# A nanobody against a staphylococcal YolD-like protein

A tryptophan on a helical stretch is the most distinctive residue of this site on a YolD-like family protein from Staphylococcus. Phenylalanines and charged side chains accompany it, and the site extends to a strand and loop. The binder was a nanobody, numbered sequentially along its chain, as was the target. All structures and effects on binding were computed, reflecting how a model judged each predicted interface, and none was measured.

Target sequence: LDDQLTVLNEKVNWKKFFKEKAIVTYWKQGYYYQHEAYIKTVDTFNQVIISSNEDGNETMEIPMKNIKDIE

Starting nanobody: QVQLQESGGGLEQAGDSLRLSCAASGLTFSDNSFGWFRQAPGKEREFVAYINSKGSYTYYTNSVKGRFTISRDNAKNTVYLQMNSLKPEDTAVYYCARVEWTYSGGDFEPYFYWGQGTQVTVSS

Predicted complex (target, then binder):
Amino acid sequence: LDDQLTVLNEKVNWKKFFKEKAIVTYWKQGYYYQHEAYIKTVDTFNQVIISSNEDGNETMEIPMKNIKDIE
Amino acid sequence: QVQLQESGGGLEQAGDSLRLSCAASGLTFSDNSFGWFRQAPGKEREFVAYINSKGSYTYYTNSVKGRFTISRDNAKNTVYLQMNSLKPEDTAVYYCARVEWTYSGGDFEPYFYWGQGTQVTVSS
């Protein structure tokens, strides 16, 4: 678990640094979903990432605890 | 102090393979993450590949995925870049870097500590 969190944080950090589109696989209400977006903010206080579309006018908050993987 | 020395560059033909080495000293190798970057004439230095301290995560720029492999040998304090299926576009000075993630301004930012570089030239 701790090792997974470390690698996940590194993936987030690189995607944010390079401003590259990511595929976020996350758990919600019994299912895994894939969300293709840019990682704009890492809110360490609330433990969420803020993702957006290319134009930045549609955002989605994803709790880090629910993220299985970032590609 | 921390020193990174790249080696293994040379003149190759398209389709050839080449392995670069980066010998690291002046640090605890197993605690550190590394990357390879490259700089072609007249262009900015660009990211190529990353490997974390445990070797459990690697990351590549799109143009080299499937062709280049970053690896590390902690017993030899050395980072490698295996470059297969070389293309003329791969011509550049290749730099090894120690990558340090530092928490600043509410975010983690990478800092790069550069080696001296090794020239790779790929002719068609």

At the start, the binder's CDR2 loop lay along the target's Asp3, Val7, Glu10 and Lys11, while CDR3 met Asn13, Lys16 and Phe17. Both loops touched the target's Trp14. Each trial made one mutation in the working design, the best found up to that point.

Trial 1. Lysine in place of Asn52, in CDR2, was predicted to impair binding and was set aside. The asparagine had packed against the target's Glu10 and hydrogen-bonded to it, whereas the mutant could not be placed with confidence. Although lysine complements glutamate in charge, it may have been too long for this close contact.

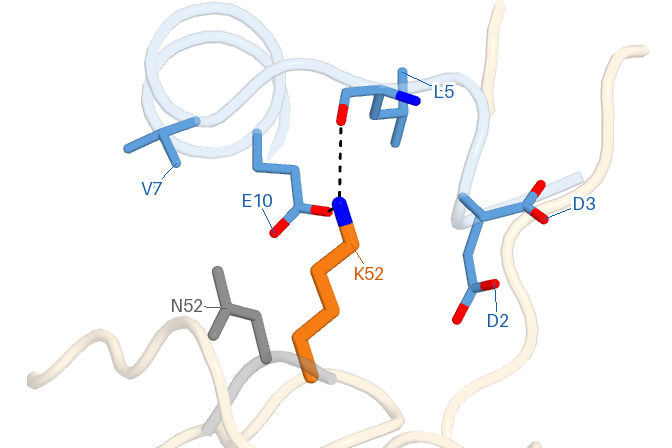
Lysine in place of Asn52 near the target's Asp3, Val7 and Glu10, with the old side chain gray, the new one orange and target residues blue. Dashes in these pictures mark polar contacts in a single prediction; the text goes by what most predictions agree on, which may be fewer bonds.

Trial 2. With tryptophan in place of Asp107, in CDR3, predicted binding was weaker. The ring lay against the target's Lys16 and Val42, but the aspartate's salt bridge to Lys16 was gone, and the binder's Tyr59 left the target's Phe18. Added surface apparently did not repay the lost charge pair, and Asp107 stayed.

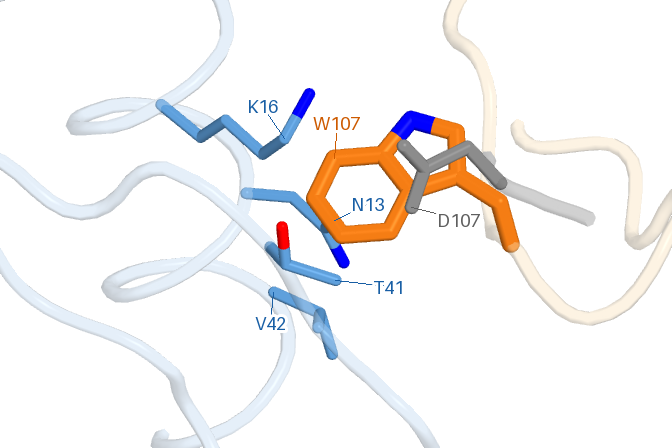
Tryptophan in place of Asp107, with the target's Lys16 and Val42.

Trial 3. Isoleucine in place of Pro110, in CDR3, was predicted to diminish binding. It kept proline's contact with the target's Phe17 and also reached Trp14. Other contacts formed, but the binder's Val99 and Phe112 came away from Trp14. Proline, which was retained, may have held the loop in a shape that suited these neighbors.

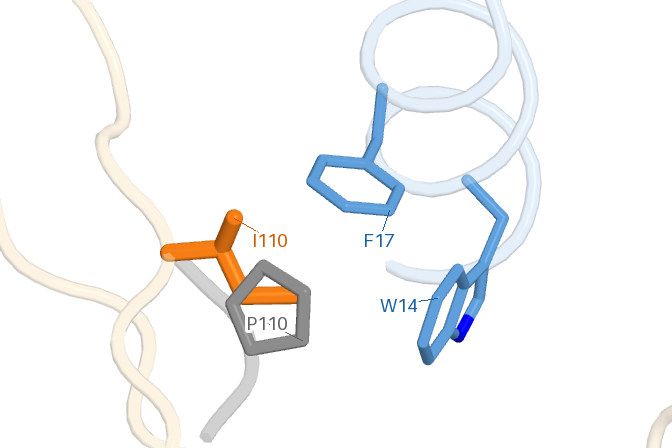
Isoleucine in place of Pro110, with the target's Trp14 and Phe17.

Trial 4. A design with leucine in place of Phe112, in CDR3, was predicted to bind more weakly and was dropped. The phenyl ring had rested on the target's Trp14 and Phe17; with leucine, no reliable binding geometry emerged. A smaller, branched side chain probably could not match the ring's fit against these aromatics.

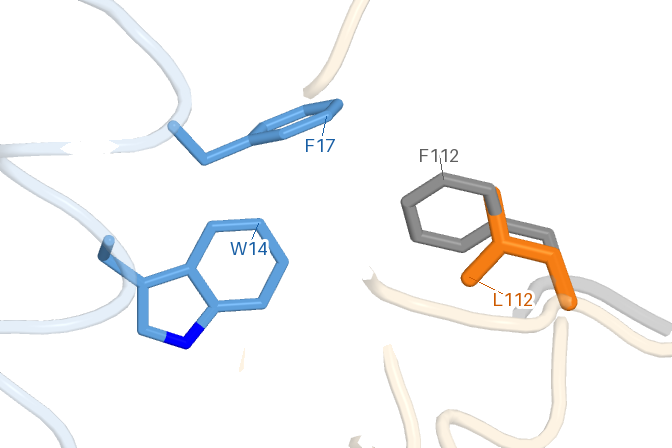
Leucine in place of Phe112, with the target's Trp14 and Phe17.

Trial 5. Lysine in place of Tyr50, in CDR2, made predicted binding far weaker, so tyrosine remained. It had hydrogen-bonded to the target's Glu10 while packing against both Glu10 and Trp14. The mutant's position was uncertain, but a flexible, charged chain was presumably a poor substitute for a rigid ring bearing a hydroxyl.

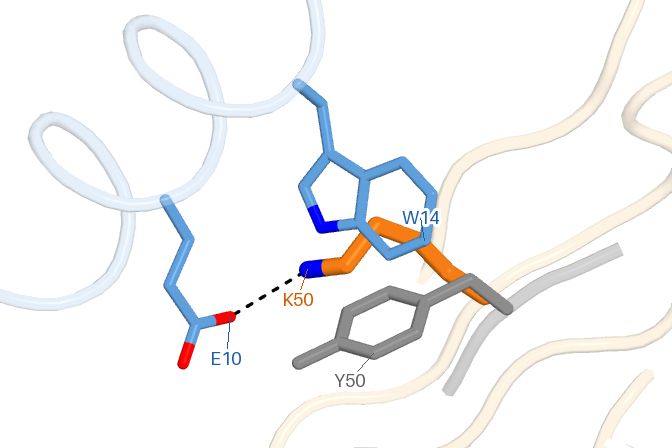
Lysine in place of Tyr50, with the target's Glu10 and Trp14.

Trial 6. Isoleucine in place of Ser56, in CDR2, was predicted to improve binding. Serine had only grazed the target's Asp3 and Val7, while isoleucine packed against both. The larger nonpolar side chain seemed to fill spare room beside the valine, and it entered the working design.

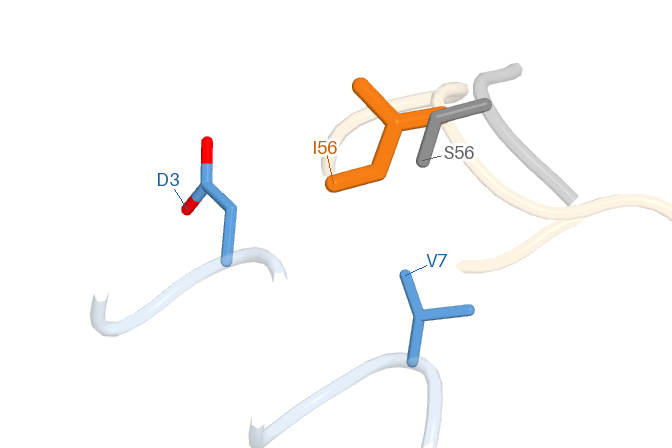
Isoleucine in place of Ser56, with the target's Asp3 and Val7.

Trial 7. Threonine in place of Phe108, in CDR3, was predicted to boost binding and was carried forward. Phenylalanine had merely brushed the target's Asn13 and Thr44. Threonine packed against the target's Val42 and hydrogen-bonded to its backbone, while its own backbone bonded to Val42 and Lys16. The binder's Tyr103 also engaged the target's Asp43, and framework residue Phe47 reached Trp14. A small polar residue apparently let the loop settle against the strand.

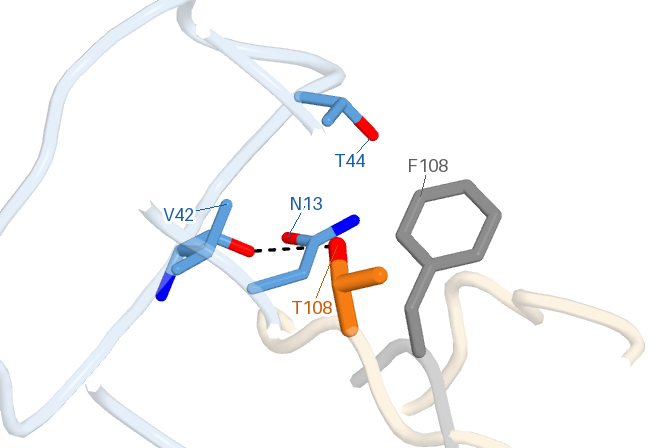
Threonine in place of Phe108, with the target's Asn13, Val42 and Thr44.

Trial 8. With arginine in place of Tyr57, in CDR2, the nanobody was predicted to bind much more weakly, and the mutation was discarded. Tyrosine had lain across the target's Val7, Glu10 and Lys11; the mutant yielded no trustworthy arrangement. Losing the ring's packing and bringing positive charge near Lys11 could both have contributed.

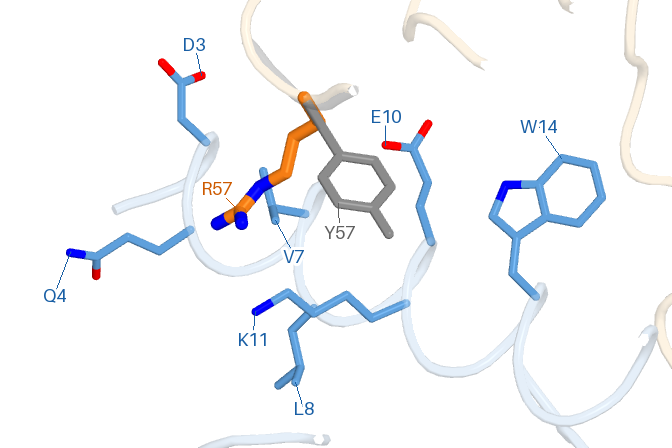
Arginine in place of Tyr57, superimposed on the earlier design's pose, with the target's Val7, Glu10 and Lys11.

Trial 9. Predicted binding was weaker with arginine in place of Trp101, in CDR3. Arginine still met the target's Asn13 but lost Trp14, as did the binder's Phe47 and Tyr59. New hydrogen bonds elsewhere in CDR3 seemingly could not offset the thinner cover over Trp14, and Trp101 was kept.

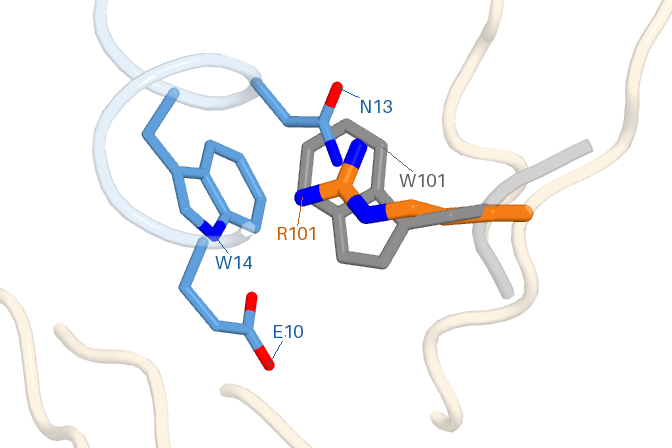
Arginine in place of Trp101, with the target's Asn13 and Trp14.

Trial 10. Tyrosine in place of Phe112 was predicted to impair binding and was not adopted. Where phenylalanine had packed against the target's Trp14 and Phe17, tyrosine scarcely reached either. Together with the leucine result, this suggested a snug nonpolar space, suited to a ring but not to an added hydroxyl.

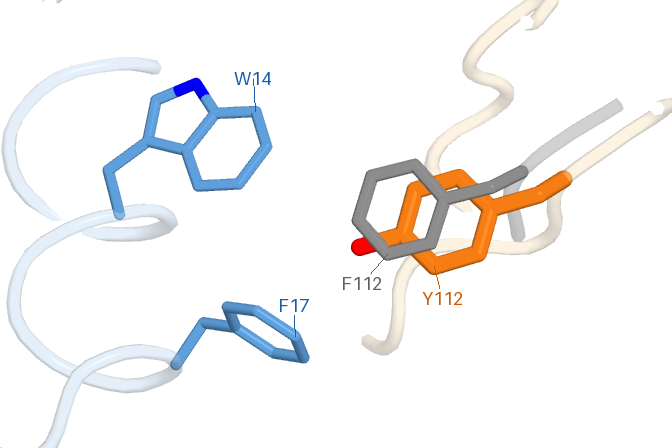
Tyrosine in place of Phe112, with the target's Trp14 and Phe17.

Trial 11. Glycine in place of Ile56 was predicted to diminish binding, and isoleucine stayed. Lacking a side chain, glycine made no lasting contact with the target. The loss of packing on the target's Asp3 and Val7 was the likely cause, perhaps compounded by a looser loop.

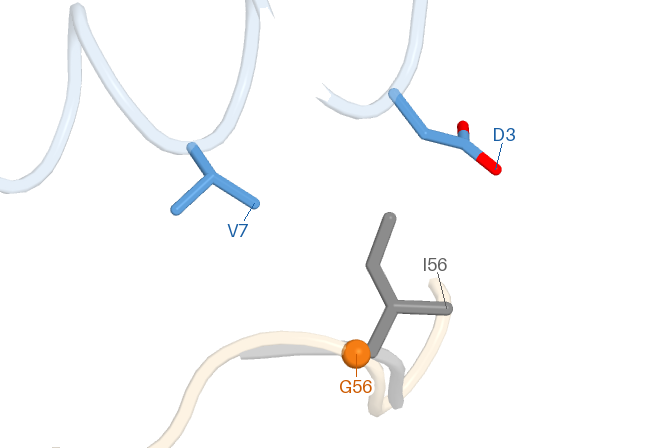
Glycine in place of Ile56, with the target's Asp3 and Val7.

Trial 12. Threonine in place of Val99, in CDR3, gave weaker predicted binding and was rejected. Both residues packed against the target's Trp14, but threonine exchanges a methyl for a hydroxyl, which may have been unwelcome against the ring. The binder's Phe47 also lost Trp14 and its Tyr103 lost Asp43, although CDR3 gained contacts with the target's Asn13 and Thr44.

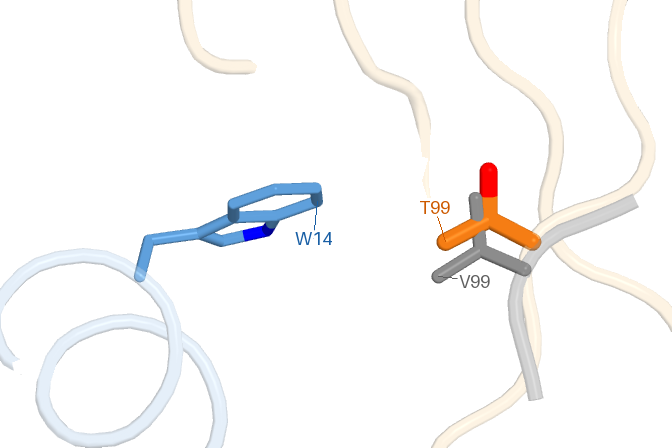
Threonine in place of Val99, with the target's Trp14.

Trial 13. The variant with threonine in place of Ile56 was predicted to bind more weakly and was left behind. Threonine lost the target's Asp3 and only skimmed Val7. It shares isoleucine's branching, but like serine and glycine it appeared to lack the nonpolar bulk to bridge the gap.

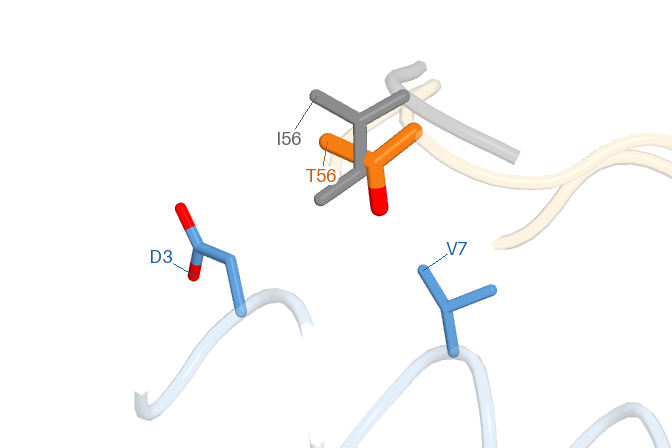
Threonine in place of Ile56, with the target's Asp3 and Val7.

Trial 14. With isoleucine in place of Tyr59, in CDR2, predicted binding was stronger, and the mutation joined the working design. Isoleucine kept the packing on the target's Trp14 but gave up Phe18 and a hydrogen bond to Glu20, while the binder's Tyr50 stopped packing on Glu10. These losses did not explain the gain; an aliphatic side chain may simply have fitted better beside Trp14.

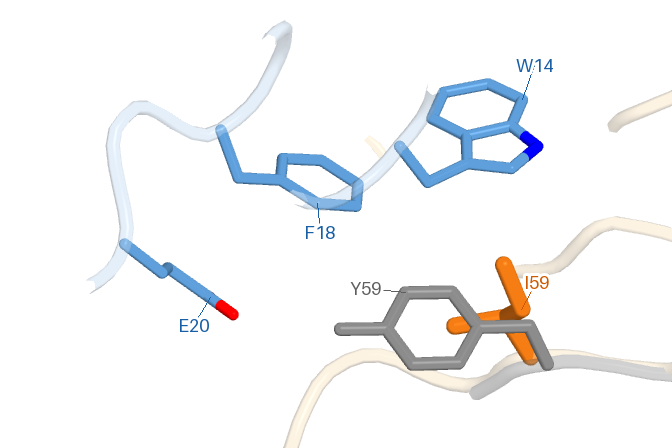
Isoleucine in place of Tyr59, with the target's Trp14, Phe18 and Glu20.

Trial 15. Leucine in place of Ile59 left predicted binding essentially unchanged, so isoleucine was retained. Leucine likewise rested on the target's Trp14, and the binder's Tyr50 regained its packing on Glu10. The exact branching of the side chain seemed to matter little here.

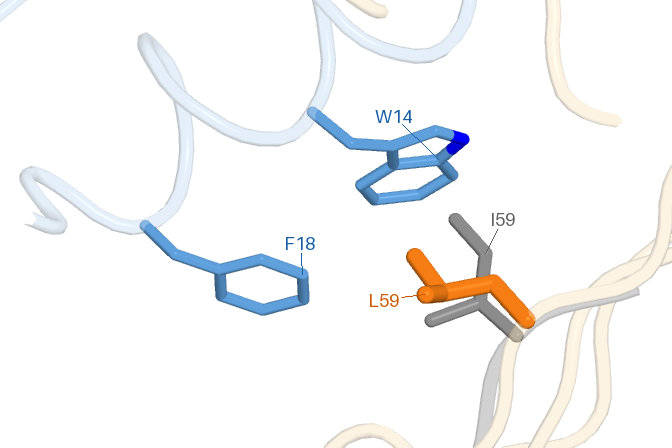
Leucine in place of Ile59, with the target's Trp14 and Phe18.

Trial 16. Phenylalanine in place of Thr108, a return to the starting residue, was predicted to impair binding. The hydrogen bonds to the target's Val42 and Lys16 vanished, leaving only glancing contacts. The binder's Trp101 gained the target's Phe17, but its Tyr103 left Asp43 and Phe45. This supported the idea that threonine helped seat the wider loop, and it stayed.

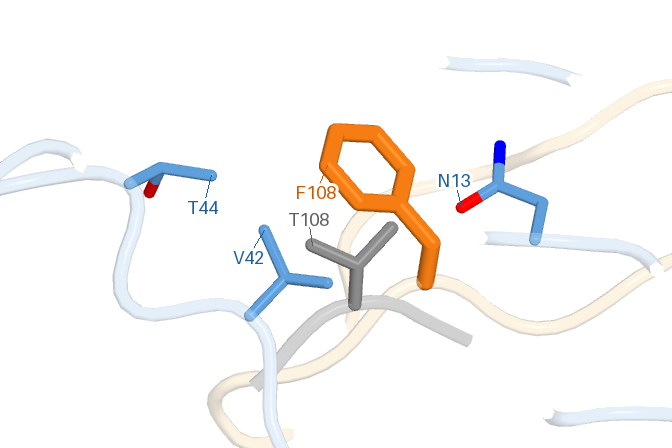
Phenylalanine in place of Thr108, with the target's Asn13, Val42 and Thr44.

Trial 17. Lysine in place of Tyr103, in CDR3, was predicted to diminish binding and was not kept. Tyrosine had hydrogen-bonded to the target's Asp43 and packed against it and Phe45. Despite the nearby negative charge, lysine found no stable partner. The binder's Thr108 also lost a hydrogen bond to the target's Val42 and gained contact with Asn13, suggesting that the loop had shifted.

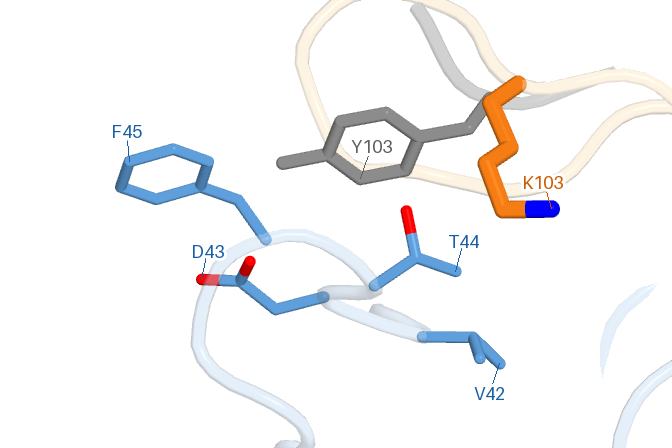
Lysine in place of Tyr103, with the target's Val42, Asp43 and Phe45.

Trial 18. Arginine in place of Tyr103 gave weaker predicted binding, and tyrosine remained. Arginine lay against the target's Thr44 without pairing with Asp43, and the binder's Thr108 lost its hydrogen bonds to Val42. As with lysine, a positive charge seemed unable to replace a ring that both packed and hydrogen-bonded.

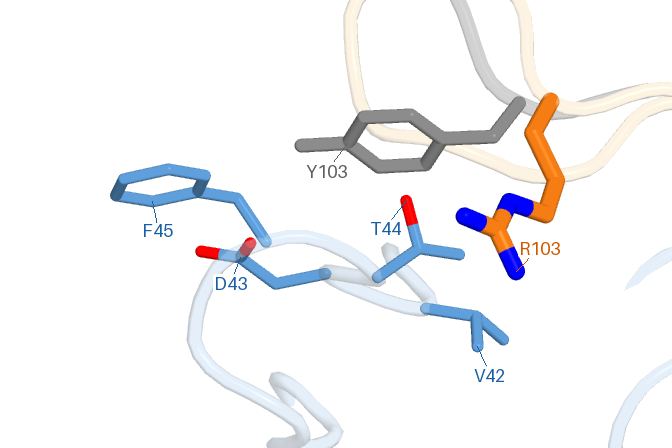
Arginine in place of Tyr103, with the target's Asp43, Thr44 and Phe45.

Trial 19. Lysine in place of Tyr57 was predicted to impair binding severely and was discarded. As with arginine, the model could not settle on a placement for the nanobody. The surface formed by the target's Val7, Glu10 and Lys11 appeared to suit a flat, uncharged ring much better than a long cationic chain.

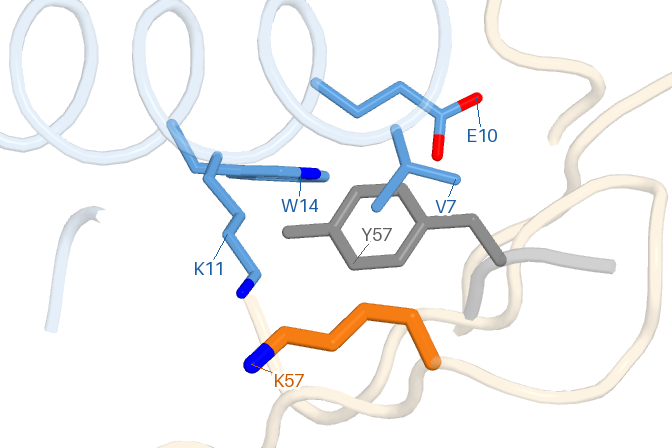
Lysine in place of Tyr57, with the target's Val7, Glu10 and Lys11.

The best design was the one reached in trial 14, with isoleucine in place of Ser56, threonine in place of Phe108 and isoleucine in place of Tyr59. It was predicted to bind far more tightly than the starting nanobody, and its interface was modelled with confidence.

Final nanobody: QVQLQESGGGLEQAGDSLRLSCAASGLTFSDNSFGWFRQAPGKEREFVAYINSKGIYTIYTNSVKGRFTISRDNAKNTVYLQMNSLKPEDTAVYYCARVEWTYSGGDTEPYFYWGQGTQVTVSS

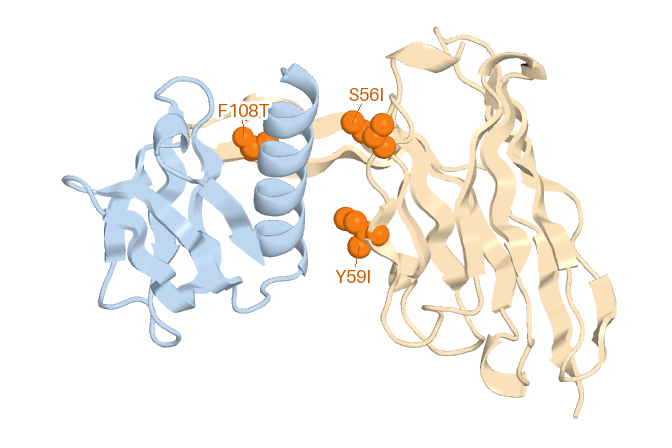
The whole final complex, with the target pale blue, the binder pale orange and the side chains that differ from the start as orange spheres.

The predictions favored a largely nonpolar enclosure for the target's Trp14 and Phe17, built from the binder's Val99, Trp101, Pro110 and Phe112, with isoleucine or leucine at position 59. Along the target's helix from Asp3 to Lys11, they favored nonpolar bulk at binder position 56, a tyrosine ring at 57, and Tyr50 and Asn52 as hydrogen-bond partners for Glu10. At the strand and loop, they favored a small polar threonine at binder position 108 against Val42, Tyr103 against Asp43 and Phe45, and an acidic residue at 107 to pair with Lys16.

The predictions disfavored lysine or arginine wherever either was tried, even beside the target's acidic residues, and most sharply at binder positions 50 and 57. They also disfavored added hydroxyls at 99 and 112, small side chains at 56, and bulky rings at 107 and 108.